Interviewer: Which surface does this nanobody cover on its target, a bacterial DUF6036 domain-containing protein?

Designer: It covers a helix and the loop that follows it, a neighbouring strand, and parts of the helices near either end of the chain. Every structure and outcome here is a computer prediction, not a measurement.

Interviewer: The target sequence is: MELHSIEEIAKVLNAEKIRYIVVGGLAVNAHGYQRFTNDIDLVISLEPDNIRRALYALISIGYNPSVPISPEDFAVAENRATWHEEKSMLVLKLWSDSHRRTPINVFIREPFDFDAEWEKVIYTAMGDVAKIPILSYNALIRMKEEAGREKDLLDISALRKLDPYRS

The starting nanobody, numbered sequentially rather than by an antibody scheme, is: DVQLVESGGGVVQPGGSLRLSCVASGYTLSDYLMGWYRQAPGKEREKVAHITGKWFRIYADSAKGRFTISRDESKNTVYLQMNSLRPEDTAAYYCRAVYQASLDDYWGQGTLVTVSS

This is the structural model for those sequences.
């Protein structure tokens, strides 16, 4: 994962006023636990206009879906439901020859109430980008509890040790 | 062995500015999360800001737009620039370092900031 690639992603999404929340390992890093993470994990508002603008913005900086799914295909809720039910798909992966070390995962279903969590995002600054929306601490913990994999439990343990109110 | 020494506290009028410094010895800043916390009399200690890695900075809502956390690797020093100070910013300010490999934490002894007219 490379800083200039993350900056370009955030710049294009912010310029298009995309409603997106950074989750997963990068969110763990932002909350203070520096463990290895390779992908940028995004939850976006699944309103069709937000989907189209987000995916076309990422395409404009060189990203392509790993499977033959267009932004228009993704914008159709029935398609996303079918991909989840029939193919056990959780994310659409995007990759780029220009950003080979920074693949993107876009969730095809909301893992939380997006509108509620959008009001609670924590903004971080990074390089020249002033505001990158990060999933709140409590929602990040809940999301990892629901996932329940060994790495998620390790992330929860680390994040709880970083709790500023334990003296 | 990690030691943290805060400085830069003092008495200022509302609207004033202070820069706090936290000098670290015996370690490399990049291996640590570095943060500023504060505790007013009778209240719980709370996070003001933290910095991790090269570029992640997070601020408490009370600090956003007024305070800036930064670091100088060459001096092993973390700063908190505090602008537009208010009486409710009055507190003891503590530097915290969290070693990323073990998550052991270390605290400085604190520096007092008083904002009064």
């Amino acid at each position: 994962m490379e800083l200039h690639s993350i900056e370009e992603i955030a710049k294009v999404l912010n310029a298009e006023k995309i409603r997106y929340i950074v989750v997963g390992g990068l969110a763990v890093n932002a909350h203070g636990y520096q463990r290895f993470t390779n992908d940028i994990d995004l939850v976006i508002s699944l309103e069709p206009d937000n989907i189209r603008r987000a995916l076309y913005a990422l395409i404009s900086i060189g990203y392509n879906p790993s499977v033959p799914i267009s932004p228009e295909d993704f914008a159709v809720a029935e398609n996303r439901a079918t991909w989840h039910e029939e193919k056990s798909m959780l994310v659409l992966k995007l990759w780029s020859d220009s950003h080979r070390r920074t693949p993107i995962n876009v969730f095809i279903r909301e893992p939380f109430d997006f509108d509620a969590e959008w009001e609670k995002v924590i903004y971080t600054a990074m390089g020249d980008v002033a505001k990158i929306p990060i999933l709140s601490y409590n929602a990040l913990i809940r999301m990892k509890e629901e996932a329940g994999r060994e790495k998620d439990l390790l992330d929860i343990s680390a994040l709880r040790k970083l709790d500023p109110y334990r003296s | 062995d990690v030691q943290l020494v805060e400085s830069g506290g003092g008495v200022v009028q509302p609207g004033g500015s202070l820069r706090l410094s936290c000098v670290a010895s015996g370690y490399t800043l990049s291996d640590y999360l570095m943060g500023w916390y504060r505790q007013a009399p009778g209240k719980e200690r709370e996070k003001v800001a933290h910095i991790t890695g090269k570029w992640f900075r997070i601020y408490a809502d009370s600090a956003k737009g007024r305070f800036t956390i930064s670091r100088d690797e060459s001096k092993n020093t973390v700063y908190l620039q505090m602008n537009s100070l208010r009486p409710e910013d009055t507190a003891a300010y503590y530097c915290r370092a969290v070693y990323q490999a073990s998550l052991d934490d270390y605290w400085g002894q604190g520096t007092l900031v008083t904002v009064s007219s």

Should I prioritize L103R when choosing which binders to make?

Designer: No, predicted binding falls sharply. The binder's Leu103, in CDR3, rests against the target's Tyr33, Ala158 and Lys161. With arginine there, the nanobody has no reliable placement, so I can't describe new contacts. A long, positive side chain probably suits that nonpolar contact poorly, especially beside a lysine.

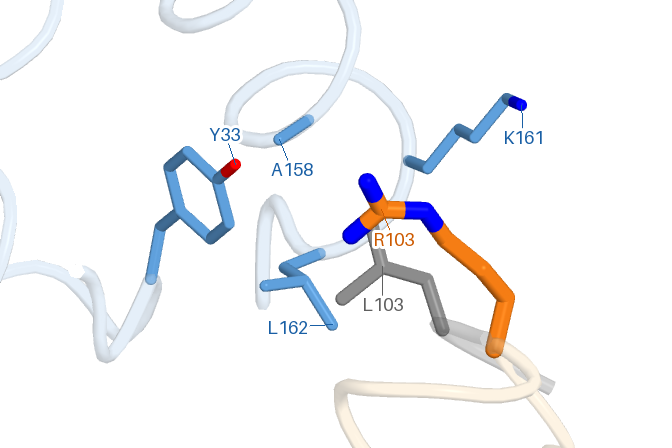
L103R near the target's Tyr33, Ala158, Lys161 and Leu162, with the old side chain gray, the new one orange and target residues blue. Dashes in these pictures mark polar contacts in a single prediction; the text goes by what most predictions agree on, which may be fewer bonds.

Interviewer: Does H50N/I58N make a better or a worse binder?

Designer: A far worse one in the prediction. In CDR2, His50 hydrogen-bonds to the backbone of the target's Ala30 and leans on His31, while Ile58 touches the target's Ala30 and Ile122. The variant's position is uncertain. Asparagine may be too short to replace the histidine and too polar to replace the isoleucine, but I can't separate the two changes.

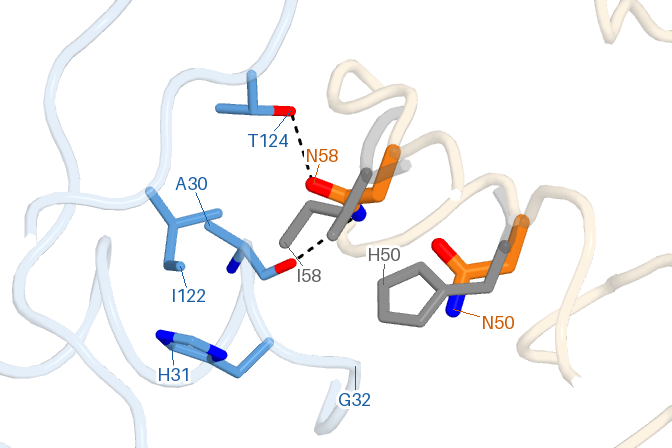
H50N/I58N beside the target's Ala30, His31, Gly32, Ile122 and Thr124.

Interviewer: Does F56W push affinity up or down?

Designer: Neither way, as modelled. Phe56, in CDR2, lies in a largely hydrophobic patch formed by the target's Leu26, Asn29, Ala30, Thr124 and Met126. The larger tryptophan reaches Ile134 but gives up Asn29, which looks like an even trade. The starting design remains the incumbent, our best so far.

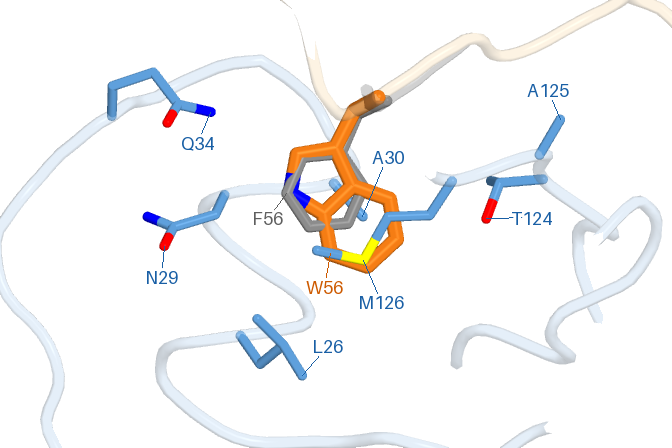
F56W among the target's Leu26, Asn29, Ala30, Thr124 and Met126.

Interviewer: Claim: L33G binds better than the incumbent. Agree or disagree?

Designer: Disagree; it is predicted to bind worse. The binder's Leu33, in CDR1, covers the target's Gly32, and without that side chain the complex is no longer well defined. A target glycine lets a partner come close to the backbone, and the leucine presumably fills that space.

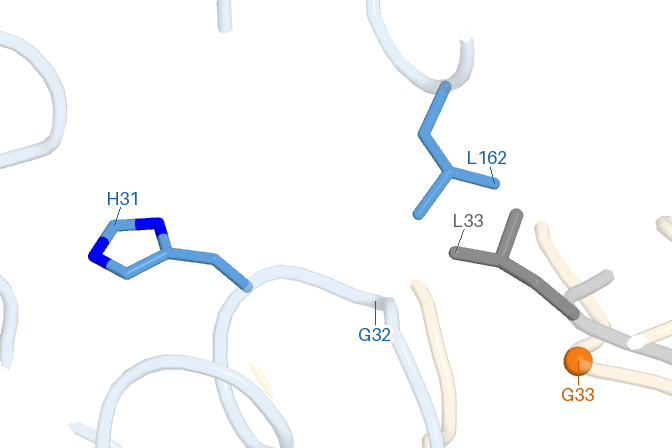
L33G near the target's His31, Gly32 and Leu162.

Interviewer: Is T52P worth prioritizing?

Designer: No, computed binding drops a long way. Thr52, in CDR2, sits against the target's Gly32 and Gln34. The proline variant finds no dependable fit. Proline removes a hydroxyl and a backbone NH and restricts the chain, so it may distort CDR2.

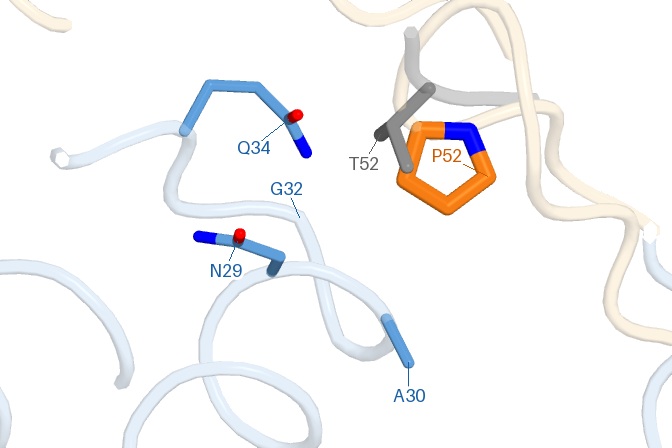
T52P beside the target's Asn29, Ala30, Gly32 and Gln34.

Interviewer: Would S102T give a better binder or a worse one?

Designer: Neither; the prediction stays comparable. Position 102 is in CDR3, but neither serine nor threonine keeps a lasting contact with the target, so the extra methyl seems to have little to act on. The change isn't kept.

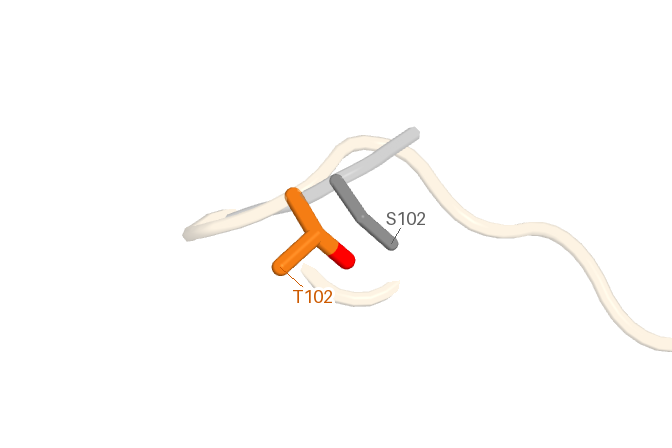
S102T, with no target residue near enough to be drawn.

Interviewer: Which way does L103I move affinity?

Designer: Steeply down, by prediction. Leucine's contacts with the target's Tyr33, Ala158 and Lys161 give way to an uncertain binding arrangement. Isoleucine is equally large and similarly hydrophobic, but branches closer to the backbone. I infer that shape matters here, and that charge need not be the whole explanation for arginine.

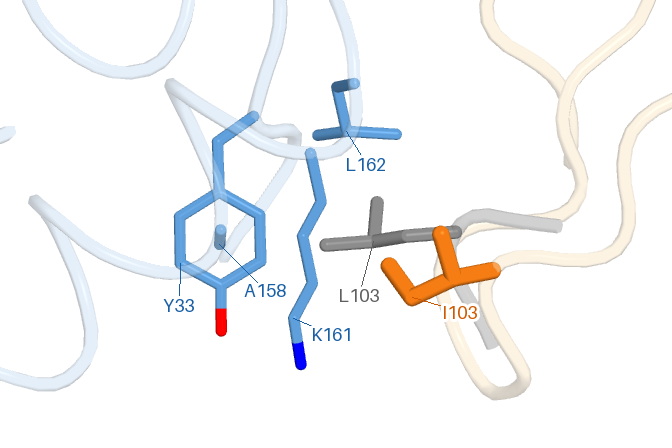
L103I near the target's Tyr33, Ala158, Lys161 and Leu162.

Interviewer: Suppose I say K54S/I58F beats the incumbent. Do you agree?

Designer: Agreed, it is predicted to bind better, and it becomes the incumbent. Both changes are in CDR2. Lys54 has no steady target contact, whereas Ser54 makes a backbone hydrogen bond to the target's Gln34. Phe58 keeps the contact with Ile122 and lets go of Ala30.

Nearby, the binder's Arg57 gains a backbone-to-backbone hydrogen bond with the target's Ala125 and another bond to the backbone of Gly127, while Thr52 eases off Gly32. CDR2 seems to settle more firmly along the target's strand, though neither change can take the credit alone.

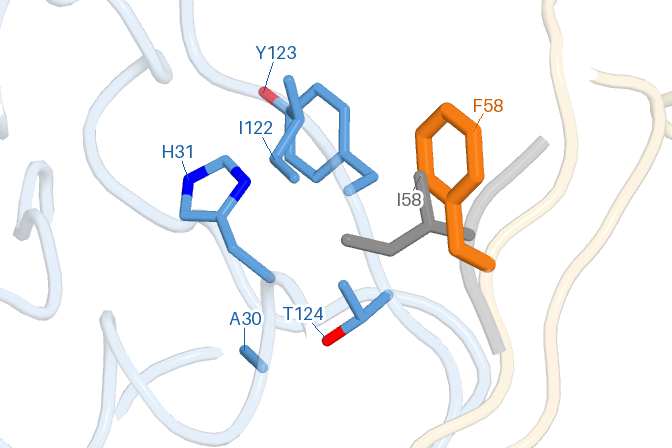
The I58F change of this pair, beside the target's Ala30, His31, Ile122, Tyr123 and Thr124.

Interviewer: On this new incumbent, should I prioritize F56W?

Designer: Yes, predicted binding rises, and the change is carried forward. Trp56 holds everything phenylalanine touches, the target's Leu26, Asn29, Ala30, Thr124 and Met126, and adds Ile132 and Ile134. The same change is neutral in the starting design, so K54S/I58F may position the loop to make use of the larger ring.

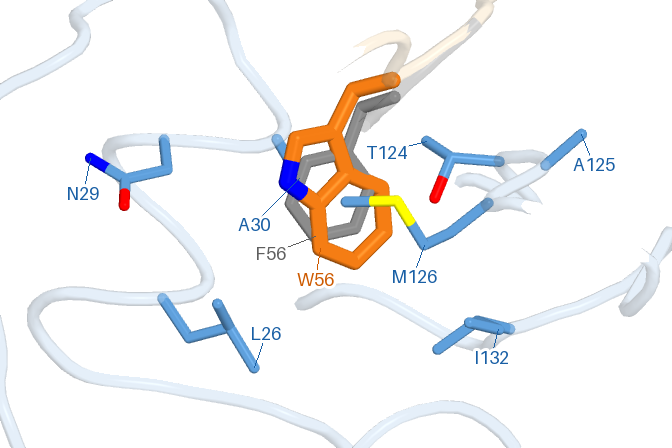
F56W among the target's Leu26, Asn29, Ala30, Thr124, Met126 and Ile132.

Interviewer: Is the binder better or worse with L103E?

Designer: Much worse, as computed. Leucine again gives up its place against the target's Tyr33, Ala158 and Lys161, and no trustworthy complex emerges. Glutamate could in principle pair with that lysine, but nothing shows it doing so. With arginine and isoleucine also faring badly, the site appears to need leucine's particular nonpolar shape.

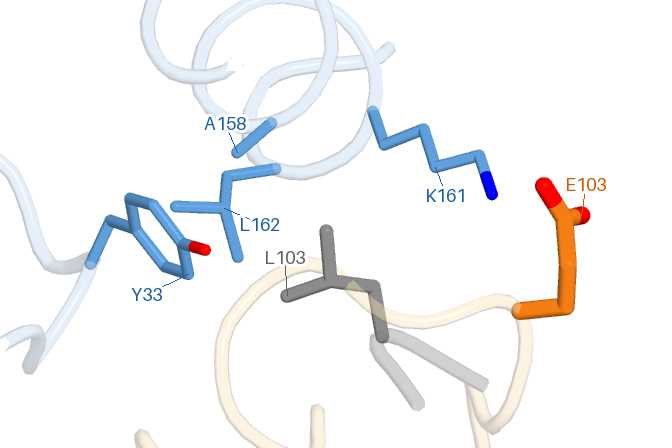
L103E laid onto the earlier design's pose, near the target's Tyr33, Ala158, Lys161 and Leu162.

Interviewer: Does affinity go up or down with V98G?

Designer: Far down in the prediction. Val98, in CDR3, meets the target's Leu162, and the glycine variant can't be placed with confidence. Glycine removes that hydrophobic contact and may also loosen the loop carrying the binder's Gln100 and Leu103.

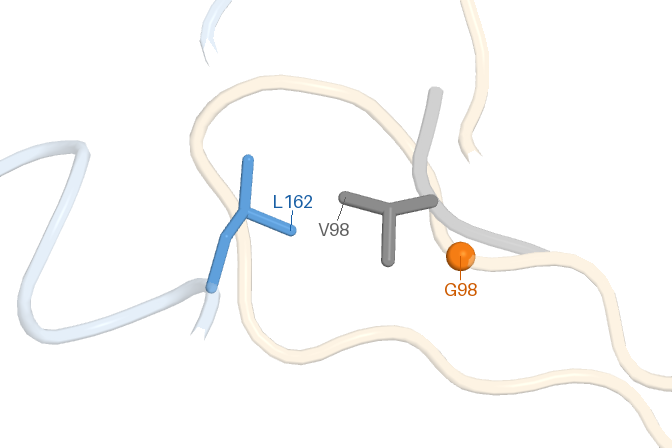
V98G opposite the target's Leu162.

Interviewer: Claim: W55G improves on the incumbent. Your view?

Designer: I agree; modelled binding is stronger, and this becomes the incumbent. In the starting design, Trp55 of CDR2 lies against the target's Leu3, Ile6 and Met126, but by now it only grazes Ala125 and Met126. Glycine grazes the same residues, and the binder's Trp56 gains the target's Ile6. Removing an underused ring, or making the backbone more flexible, may let its neighbour sit better.

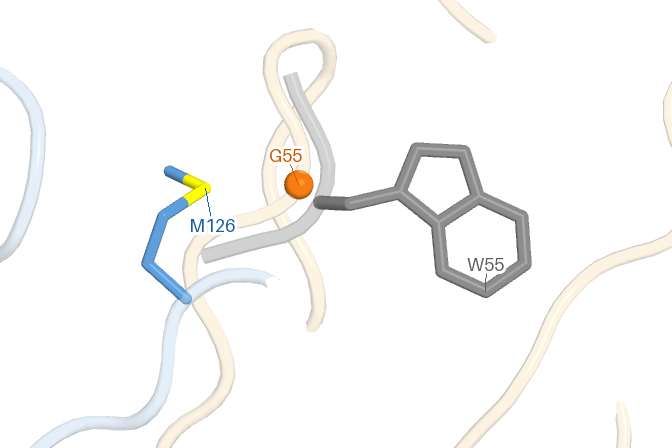
W55G near the target's Met126.

Interviewer: Should W56D/R57K be high on my list to make?

Designer: No, expected binding falls heavily. Trp56 fills the hydrophobic patch between the target's helices and strand, while Arg57 lies along Ala125 and hydrogen-bonds to its backbone and that of Gly127. The variant has no settled position. Putting a small, charged aspartate in that patch is a plausible cause, but the lysine may contribute too.

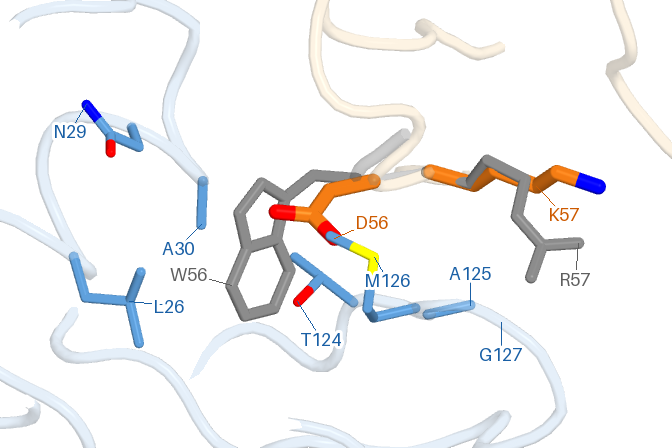
W56D/R57K laid onto the earlier design's pose, near the target's Leu26, Ala30, Thr124, Ala125, Met126 and Gly127.

Interviewer: How about H50F/R57K: better or worse?

Designer: Far worse, the prediction says. Phe50 touches the target's His31 and Gly32, but its ring can't make histidine's hydrogen bond to Ala30. Lys57 keeps the backbone pairing with Ala125, yet loses the close side contact there and the bond to Gly127.

Farther away, the binder's framework residues Tyr37 and Arg45 come off the target's Tyr165, and its Arg96 leaves Pro164. The lost hydrogen bonds may let the whole nanobody shift, though I can't divide the blame between the changes.

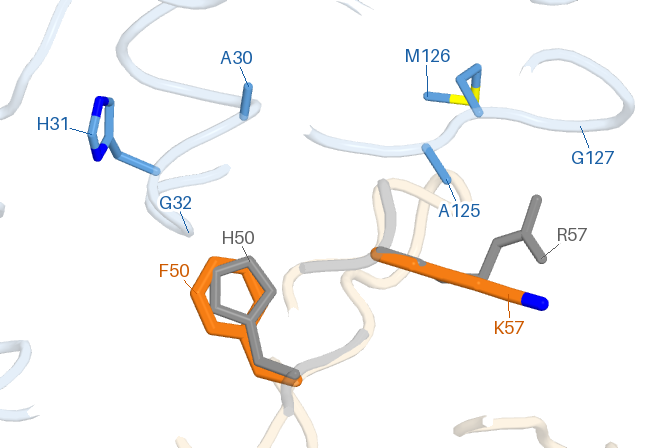
H50F/R57K beside the target's Ala30, His31, Gly32, Ala125, Met126 and Gly127.

Interviewer: Does F58W raise or lower affinity?

Designer: Neither, it seems from the prediction. Trp58 retains phenylalanine's contact with the target's Ile122 and adds Thr124. Meanwhile the binder's Arg45, His50 and Arg96 lose their packing against the target's Tyr165, His31 and Pro164, respectively. The gain and losses may cancel, and Phe58 stays.

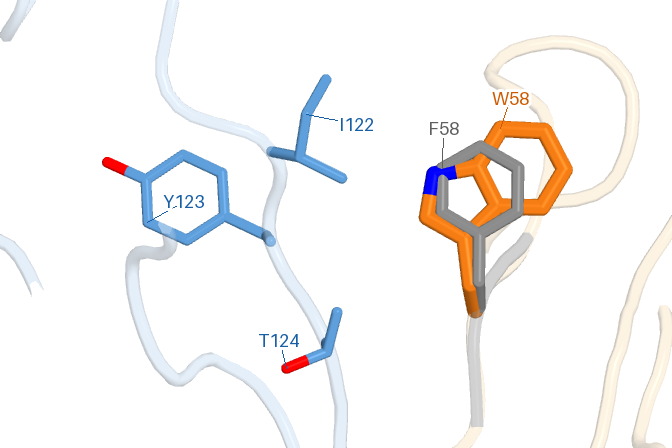
F58W along the target's Ile122, Tyr123 and Thr124.

Interviewer: I propose that W56Y is a better binder than the incumbent. Agree?

Designer: Disagree; it is predicted to be far worse. Tyr56 still touches the target's Leu26, Asn29, Ala30 and Met126, but loses Ile6, Thr124, Ile132 and Ile134. The binder's Arg57 gains a backbone hydrogen bond to Thr124, evidently not enough to compensate. Since phenylalanine serves in earlier designs, the trouble may be tyrosine's hydroxyl in nonpolar surroundings as well as its smaller ring.

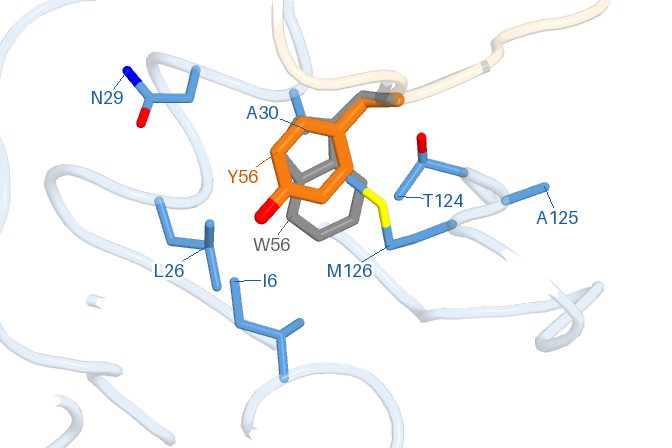
W56Y among the target's Ile6, Leu26, Asn29, Ala30, Thr124 and Met126.

Interviewer: Would you prioritize T52I/Q100F?

Designer: No, computed binding is much weaker. Thr52 now only brushes the target, and isoleucine presses against its Asn29, Gly32 and Gln34. In CDR3, Gln100 hydrogen-bonds to the backbone of the target's Gly32 and Gln34; Phe100 lies against Tyr33 and Gln34 without those bonds. The binder's His50 also moves from His31 to Gly32 and loses its bond to Ala30. Added hydrophobic contact seems a poor exchange for these hydrogen bonds, although neither change is isolated.

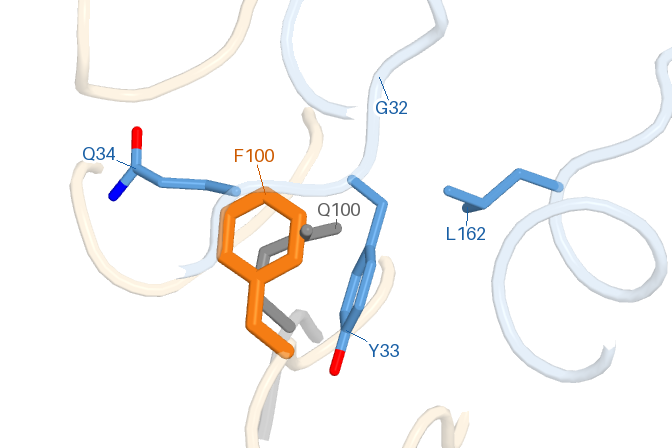
The Q100F change of this pair, beside the target's Gly32, Tyr33, Gln34 and Leu162.

Interviewer: Which design comes out best overall?

Designer: The one carrying K54S/W55G/F56W/I58F, all in CDR2. Its interface is modelled with confidence, and it is predicted to bind far better than the start.

Its sequence is: DVQLVESGGGVVQPGGSLRLSCVASGYTLSDYLMGWYRQAPGKEREKVAHITGSGWRFYADSAKGRFTISRDESKNTVYLQMNSLRPEDTAAYYCRAVYQASLDDYWGQGTLVTVSS

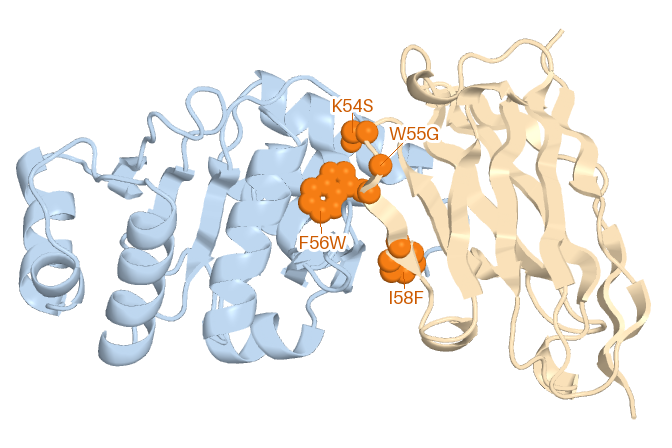
The whole final complex, with the target pale blue, the binder pale orange and the side chains that differ from the start as orange spheres.

Interviewer: So what does this target want from a binder?

Designer: The predictions favor a large, hydrophobic ring at binder position 56, filling the patch around the target's Leu26, Met126, Ile132 and Ile134. Tryptophan does best once Ser54 and Phe58 are present, and better still beside Gly55. Position 58 accepts phenylalanine or tryptophan against the target's Ile122.

They also favor keeping side chains that hydrogen-bond to the target's backbone: His50 to Ala30, Arg57 to Gly127, Arg96 to Leu162, and Gln100 to Gly32 and Gln34. That advice is less certain, because Arg96 is never changed and the others change only in pairs.

The binder's Leu33, Val98 and Leu103 supply close nonpolar contacts, and its framework Tyr37, Arg45 and Trp107 meet the target's Tyr165. The predictions argue against glycine at 33 or 98, proline at 52, tyrosine and probably aspartate at 56, and either a charge or isoleucine's different branching at 103.